# Substitutions in a minibinder against a YdeI/OmpD-associated protein

The starting design is a 93-residue minibinder that lays two helices against a YdeI/OmpD-associated family protein from Actinomycetes, possibly one domain of it. Every structure here is predicted, and every verdict on binding is computed from those structures rather than measured.

Target sequence: VAVARESGMWTLMDDVEDCVVPDDLAAAFDRFPGARDHWESWSASAQKLILTWIVLAKRPETRATRVTTTAEKAARGEKSQ

Starting design: SEESDELIAELEREIDSDYKSARRQLMDIVRQAAEEERRGAEGESEEERSERSERIEDGFDRELDRLISEMFDRLERLERAREEEEEEEEEES

The predicted pose of the binder on its target:
């Protein structure tokens, strides 16, 4: 169990290191005009930190909030928090 | 300008360094949570394990929020400074 969780964590971080935008975040970008363009203008490190924040949420409600906050703020040219 | 290019490069290096530091701290937290789950696996009922796992995950989420909030503040200031420097170069042209 602990090993499986740790191993799954490393797989998630591999996707983060490649700046892979998960499907729910991609859908959120479509809902907030301009968000994807601003996101793509940010450094890879900024993208990775935000993706880390999103993918490591343990509860679906927390993740949904982080995804929406990210897209909404990106549309205004603001980074997530 | 050459000074402006050097400032932009330094800001980018600091941004990357901050991300890597946060990543290292995150991996330490993951390792610690995994160890805690491993220690408590023996003798637990499935219900007791589920409740303990939930507490560990809640604590992990709180630790992650704290770490990420600290890094977002610094990252946002560094990214904004970089963007402002790039804009100043464009306006001077």
């Amino acid at each position: 169990v602990a090993v499986a969780r740790e191993s799954g964590m490393w797989t998630l971080m591999d996707d983060v290191e490649d700046c892979v935008v998960p499907d729910d975040l991609a859908a959120a970008f479509d809902r907030f005009p301009g968000a994807r363009d601003h996101w793509e203008s940010w450094s890879a490190s900024a993208q990775k930190l935000i993706l880390t924040w999103i993918v490591l949420a343990k509860r679906p409600e927390t993740r949904a909030t982080r995804v929406t906050t990210t897209a909404e703020k990106a549309a205004r040219g603001e980074k997530s928090q | 300008s050459e000074e402006s290019d050097e400032l932009i490069a330094e800001l980018e290096r600091e941004i990357d360094s901050d991300y890597k530091s946060a990543r290292r701290q995150l991996m330490d937290i993951v390792r610690q949570a995994a160890e805690e789950e491993r220690r408590g696996a023996e003798g637990e009922s499935e219900e007791e394990r589920s409740e303990r796992s939930e507490r560990i995950e809640d604590g992990f989420d709180r630790e992650l929020d704290r770490l990420i909030s600290e890094m977002f503040d610094r990252l946002e200031r560094l990214e904004r400074a970089r963007e402002e420097e790039e804009e100043e170069e464009e306006e001077e042209s």

On binder helix 1, Tyr19 and Arg23 engage target Glu17. Helix 2 sets Leu64, Ile68, Met71, Phe72 and Leu75 along a hydrophobic target surface that includes Leu49, Trp53 and Leu56, while its acidic residues meet target Arg59 and Arg66. Each mutant is made from the current lead, initially this design. Substituted residues are always the binder's, and their contact partners the target's.

## 1. D65E and E83D

Asp65 hydrogen-bonds to target Trp53 and pairs with Arg66, while Glu83 has no steady partner. The variant is predicted to bind about as strongly as the current lead and is not kept. Glu65 retains both interactions and reaches Gln81, and Asp83 stays free. The site seems to accept either length of acid.

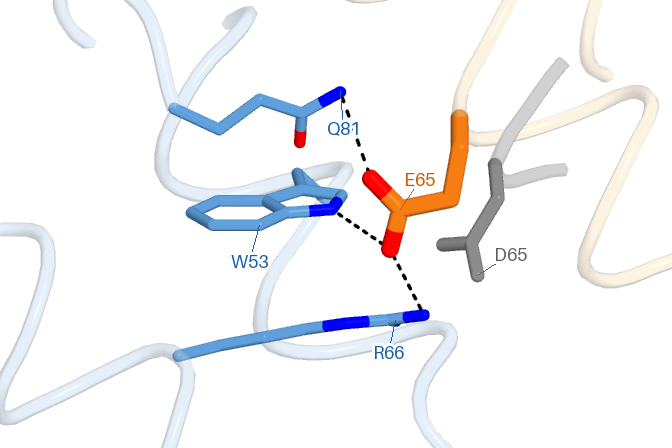
D65E beside target Trp53, Arg66 and Gln81, with the old side chain gray, the new one orange and target residues blue. These views use one predicted model apiece and draw its polar contacts as dashes; the text follows the consensus of the predictions, so the two can differ.

## 2. I15M and A34L

Ile15 grazes target Ser43 and Ser45, and Ala34 rests on Ala2. Predicted affinity stands roughly level with that of the current lead, which stays. Met15 is just as marginal and Leu34 finds no lasting contact, suggesting that both positions are peripheral.

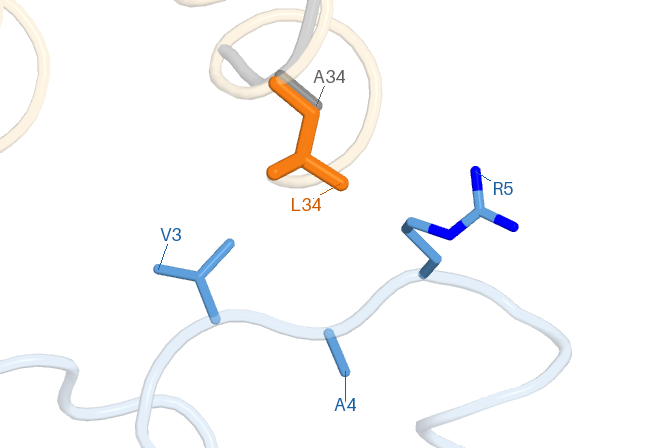
A34L near target Val3, Ala4 and Arg5, with the old binder laid onto the new pose.

## 3. F72M

Phe72, on helix 2, lies against target Leu49, Ile50, Trp53, Ser80 and Gln81. In the model, the substitution greatly stabilizes the complex, and this mutant becomes the current lead. Met72 keeps Leu49 and Ile50, gives up the others and adds Lys79. Salt bridges also form from binder Glu37 to target Lys58 and from binder Asp61 to target Arg59. A flexible side chain may fit here better than a rigid ring, letting the helices settle.

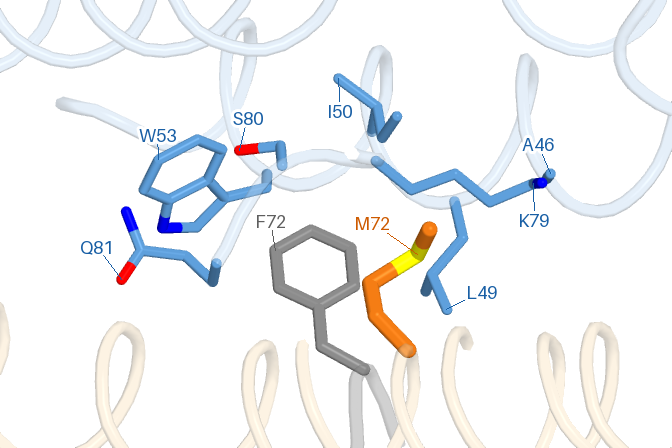
F72M among target Leu49, Ile50, Trp53, Lys79, Ser80 and Gln81.

## 4. M27L and L75F

Met27 touches target Met9 and Met13, and Leu75 sits on Ser45 and Ala46. The pair is expected to worsen binding sharply and is dropped. Leu27 loses both methionines and only brushes Leu56, while Phe75 meets Ala46 and Leu49. Lost reach at 27 or added bulk at 75 could be responsible.

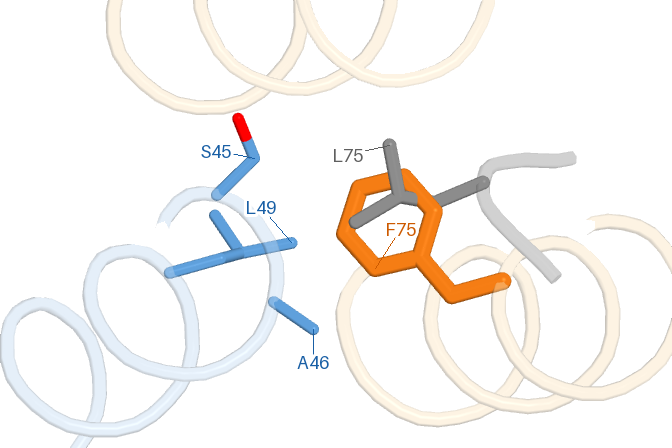
L75F with target Ser45, Ala46 and Leu49.

## 5. E79D

Binder Glu79 hydrogen-bonds to target Ser43 and forms a salt bridge with target Lys79. Relative to the current lead, E79D makes the predicted interaction much weaker and is set aside. Asp79 holds the serine but loses the lysine, and binder Leu75 leaves target Ala46. With the charge unchanged, the likely problem is a side chain too short to serve both partners.

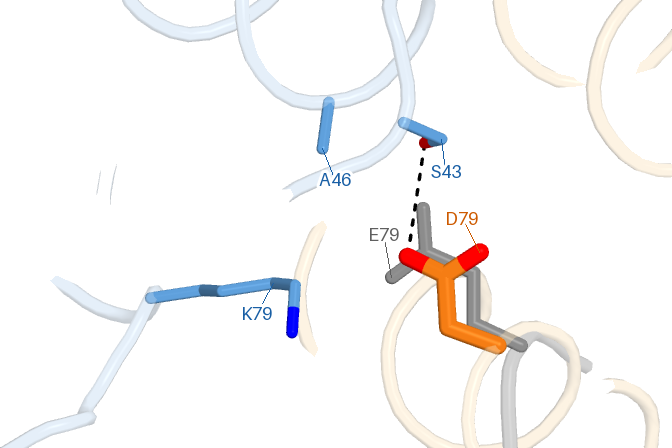
E79D with target Ser43, Ala46 and Lys79.

## 6. Y19L and E79R

Tyr19 hydrogen-bonds to target Glu17 and lies against Lys48 and Leu49, while Glu79 links Ser43 and Lys79. For this mutant, modelled association is strongly disfavored, so the current lead stays. The binder shifts, placing Leu19 on Ser45 and Ala46 and Arg79 at the backbone of Gly77. Leucine lacks the hydroxyl and arginine reverses a charge facing a lysine, so either could unseat it.

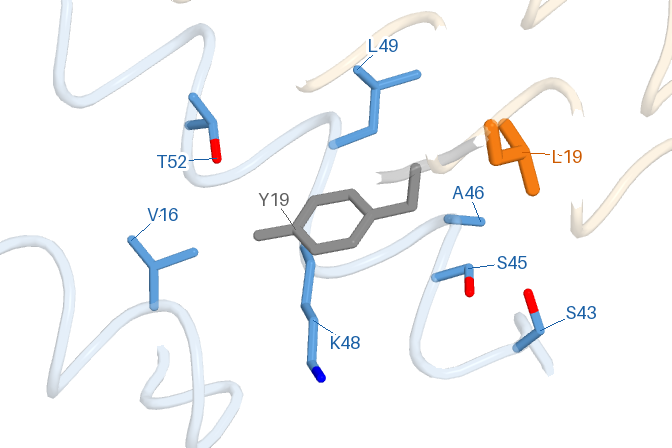
Y19L with target Ser45, Ala46, Lys48 and Leu49.

## 7. Y19N and M71A

Tyr19 spans target Glu17, Lys48 and Leu49, and Met71 also touches Leu49. The variant is predicted to bind far less strongly and is discarded. Asn19 hydrogen-bonds to Ser45 instead, while Ala71 still meets Leu49. Both side chains shrink, plausibly leaving that leucine poorly covered.

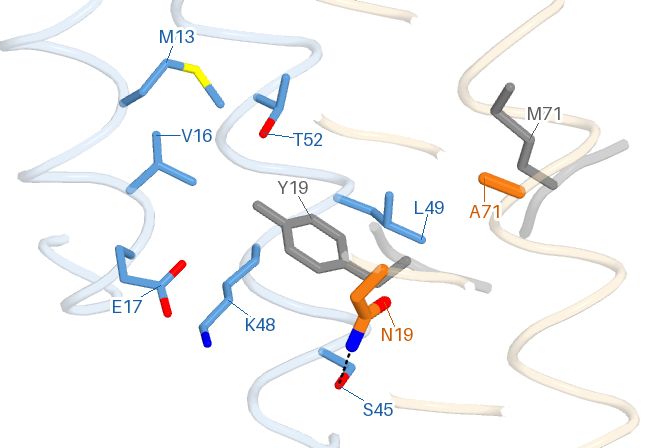
Y19N and M71A around target Glu17, Ser45, Lys48 and Leu49.

## 8. A34D

In the current lead, Ala34 has no steady target contact. Computed affinity after A34D stands about level, and the alanine is retained. Asp34 forms a salt bridge with target Lys58, but binder Glu57 loses its own bridge to that lysine. One ion pair apparently just replaces another.

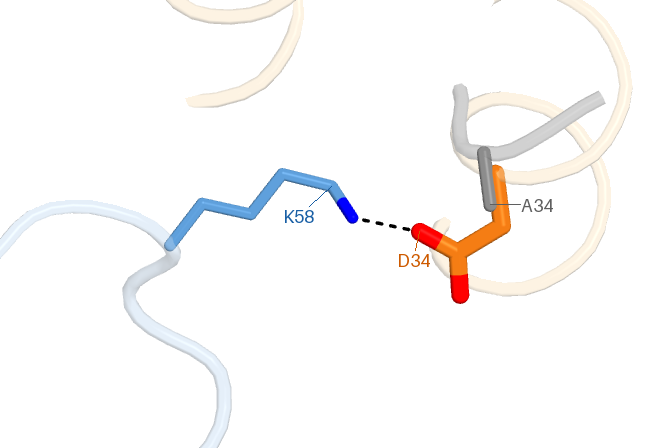
A34D beside target Lys58.

## 9. R23Y and L26I

Arg23 lies on target Met13 and pairs with Glu17, while Leu26 skims Leu49, Thr52 and Leu56. The predicted effect is to destabilize the complex, and neither substitution is kept. Tyr23 retains Met13 without the salt bridge, Ile26 meets Thr52, and binder Met27 loses target Met13. Removing the positive charge beside Glu17 is a plausible cause, though it is not tested alone.

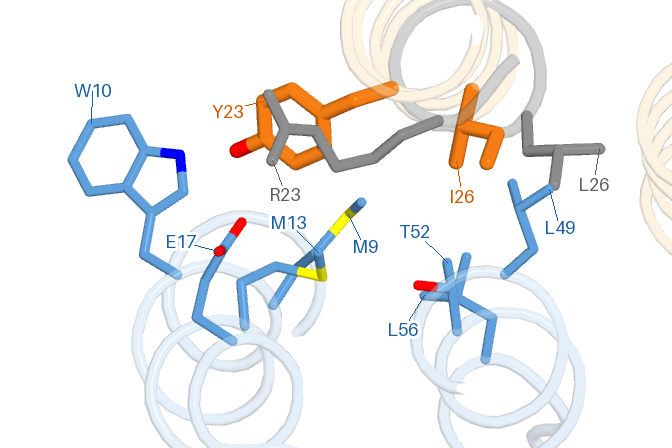
R23Y and L26I with target Met13, Glu17, Leu49, Thr52 and Leu56.

## 10. D58F

Asp58, on helix 2, forms a salt bridge with target Arg59. D58F tends to worsen binding in the model and is not adopted. Phe58 finds no stable partner, and binder Asp61 also loses its bridge to Arg59. That arginine appears to favor an acid at this position.

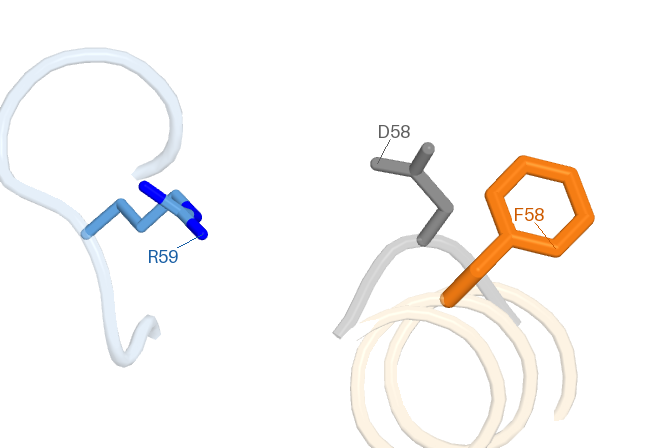
D58F beside target Arg59.

## 11. E79W and R82M

Binder Glu79 engages target Ser43 and Lys79, and Arg82 only brushes Ser43. Together these substitutions make the predicted interaction much weaker, leaving the current lead in place. The binder moves, with Trp79 on Ser41 and Trp42 and Met82 out of contact. Losing the glutamate's polar links is the likelier cause, since Arg82 contributes little contact.

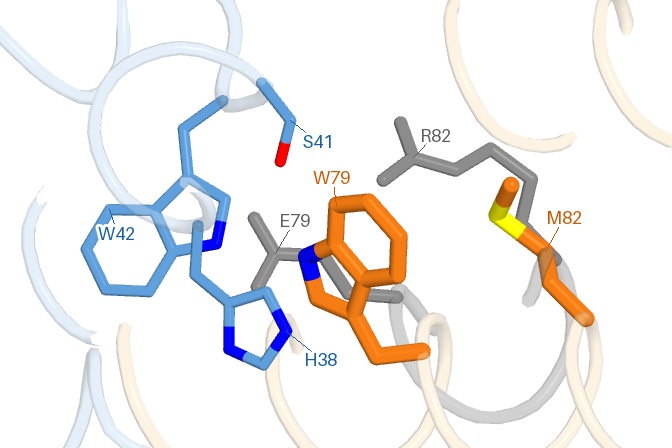
E79W and R82M near target His38, Ser41 and Trp42, with the old binder laid onto the new pose.

## 12. M27F and L64W

Met27 contacts target Met9 and Met13, and Leu64 rests on Leu56. Association is predicted to be heavily disfavored relative to the current lead, and the mutant is dropped. Phe27 keeps both methionines, but Trp64 moves to Thr52 and Trp53 as the binder changes position. The two rings may demand more room than the interface offers.

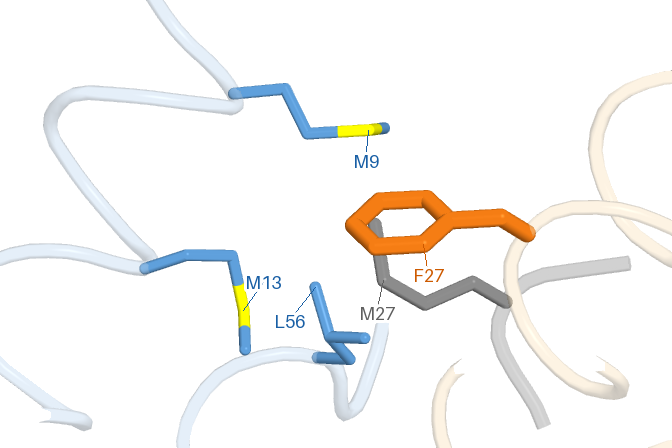
M27F with target Met9, Met13 and Leu56.

## 13. Y19A and E79V

Tyr19 and Glu79 supply polar links to target Glu17 and to target Ser43 and Lys79, respectively. The variant is expected to bind less strongly and is not kept. In a shifted pose, Ala19 touches Ser45 and Val79 touches His38. Neither can replace the lost polar bonds, although the contacts do not explain why the penalty is milder than for E79D alone.

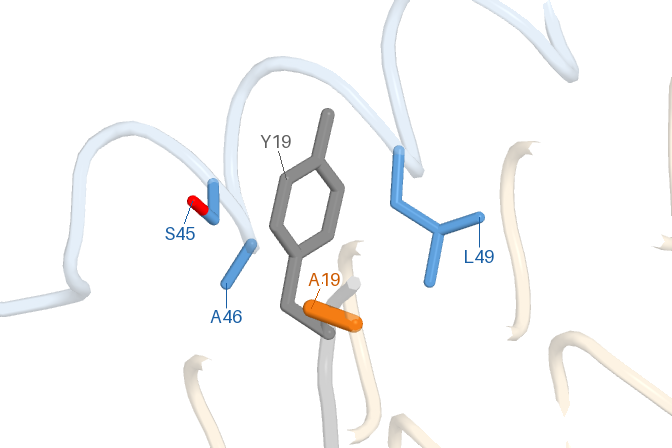
Y19A near target Ser45, Ala46 and Leu49, with the old binder laid onto the new pose.

## 14. V30S and E57L

Val30 touches target Leu56, and Glu57 forms salt bridges with Lys58 and Arg59. Predicted affinity stands above that of the current lead, and both substitutions are carried forward. Ser30 keeps Leu56 and adds hydrogen bonds to Lys58, one involving backbone. Leu57 lies along Lys58 and Arg59, with a backbone hydrogen bond to the latter, and binder Phe60 regains target Lys58. Hydrogen bonds and packing on the aliphatic stems of these basic residues may outweigh the lost ion pairs, but credit cannot be divided between the substitutions.

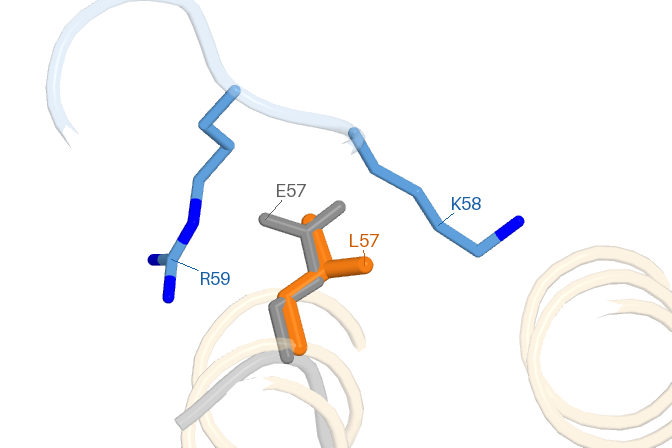
E57L with target Lys58 and Arg59.

## 15. I29A

Ile29, on helix 1, makes no steady target contact. I29A is computed to destabilize the complex, so the isoleucine stays. Ala29 is also out of contact, yet binder Leu57 and Asp61 lose polar links to target Arg59, and binder Glu79 loses its salt bridge. The effect looks indirect, perhaps through weaker support between the binder's helices.

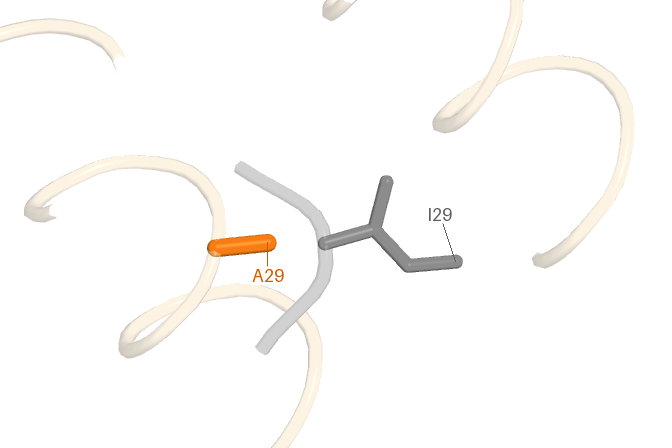
Close-up of I29A, with no target residue near enough to be drawn.

## 16. E54S and L64W

Glu54 grazes target Arg59, while Leu64 contacts Leu56 and Arg66. This pair is expected to worsen binding greatly and is discarded. Ser54 remains marginal, and Trp64 trades both partners for Trp53. Both mutants containing L64W fare very poorly, which points to excess bulk at 64, though neither isolates it.

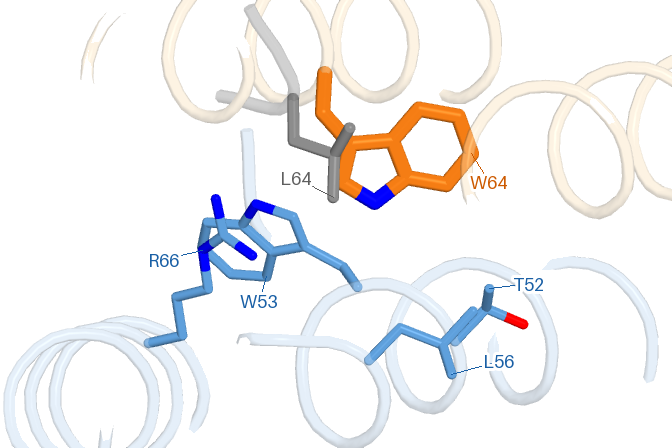
L64W with target Thr52, Trp53, Leu56 and Arg66.

## 17. D58I and D61W

Both aspartates pair with target Arg59, and Asp61 also hydrogen-bonds to Thr62 and, through backbone, to Arg66. The substitutions make the modelled interaction far weaker than the current lead's and are not kept. The binder shifts, leaving Ile58 without a partner and Trp61 against Lys58. Stripping this polar network probably removes an anchor for helix 2.

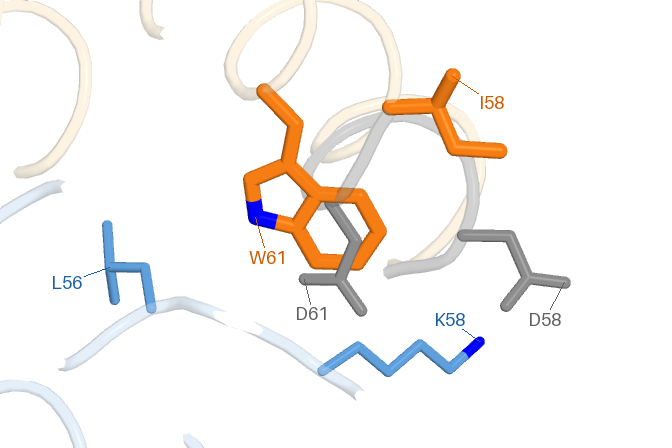
D61W and D58I near target Leu56 and Lys58, with the old binder laid onto the new pose.

## 18. F60Y and E76V

Phe60 rests on target Lys58, and Glu76 on target Lys79. Predicted association is about on par with the current lead, which stays. Both contacts survive, and Tyr60 adds a hydrogen bond to the backbone of Leu56. That bond may only repay the cost of taking the hydroxyl out of water.

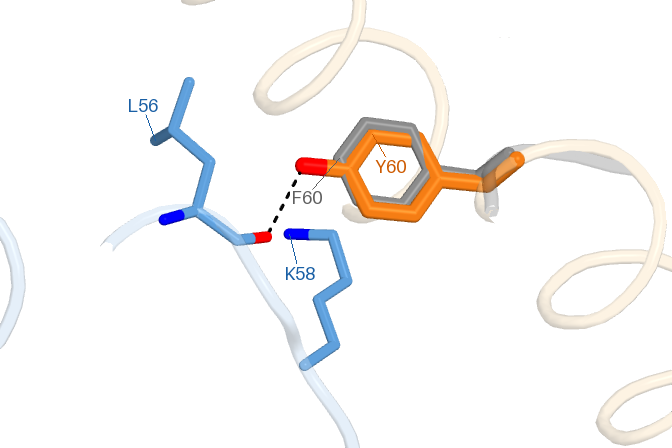
F60Y with target Leu56 and Lys58.

## 19. L26F and E76I

Leu26 lightly touches target Leu49, Thr52 and Leu56, and Glu76 lies against Lys79. The variant is predicted to bind less strongly and is not adopted. Phe26 makes fuller contact with the same residues and Ile76 keeps Lys79, but binder Leu64 loses target Arg66. Since valine seems tolerated at 76, crowding by the new ring is the likelier explanation.

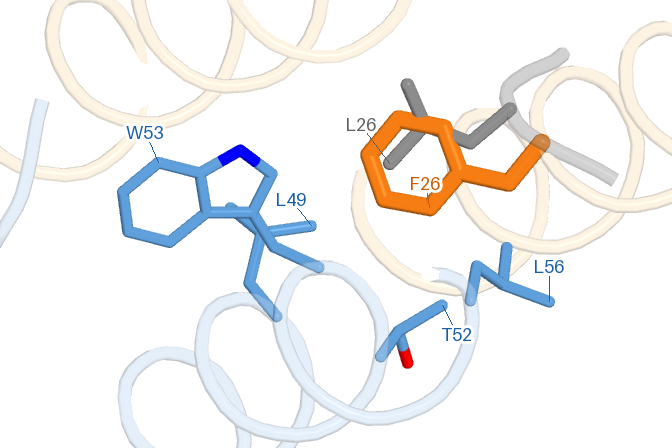
L26F with target Leu49, Thr52, Trp53 and Leu56.

## The final design and what the target favors

The best design overall is mutant 14, carrying V30S, E57L and F72M. Its interface is confidently modelled, and it is predicted to bind far better than the start.

Final design: SEESDELIAELEREIDSDYKSARRQLMDISRQAAEEERRGAEGESEEERSERSERILDGFDRELDRLISEMMDRLERLERAREEEEEEEEEES

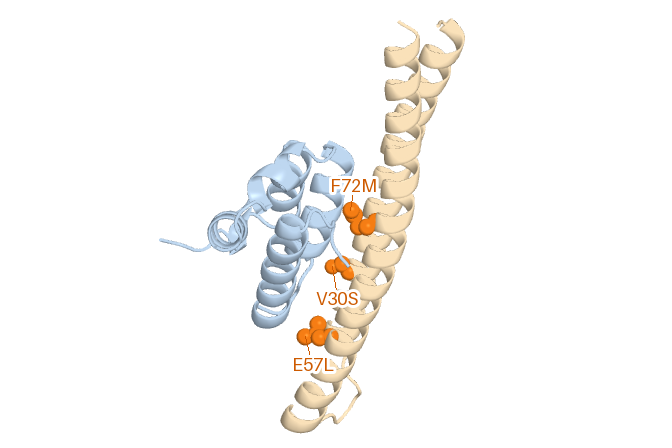
The whole final complex, with the target pale blue, the binder pale orange and side chains that differ from the start as orange spheres.

The predictions favor medium-sized aliphatic side chains along the target's hydrophobic surface, supplied by binder Leu64, Ile68, Met71, Met72 and Leu75. The clearest single gain is methionine in place of phenylalanine at 72, against target Leu49 and Ile50. On helix 1, they favor keeping Met27 on target Met13, and Tyr19 and Arg23 at target Glu17.

Around this core, they favor binder acids at 58 and 61 for target Arg59, either acid at 65 for target Trp53 and Arg66, and the full reach of glutamate at 79 for target Ser43 and Lys79. Binder Ser30 and Leu57 together suit the target's Lys58–Arg59 loop, and Ile29 is worth keeping despite lying outside the interface.

The changes to avoid are shortening or removing the acid at 79, replacing the acids at 58 and 61 with hydrophobic residues, and shrinking Tyr19. New aromatic rings at binder positions 26, 27, 64 and 75 also accompany predicted losses, although each is tried only alongside another substitution.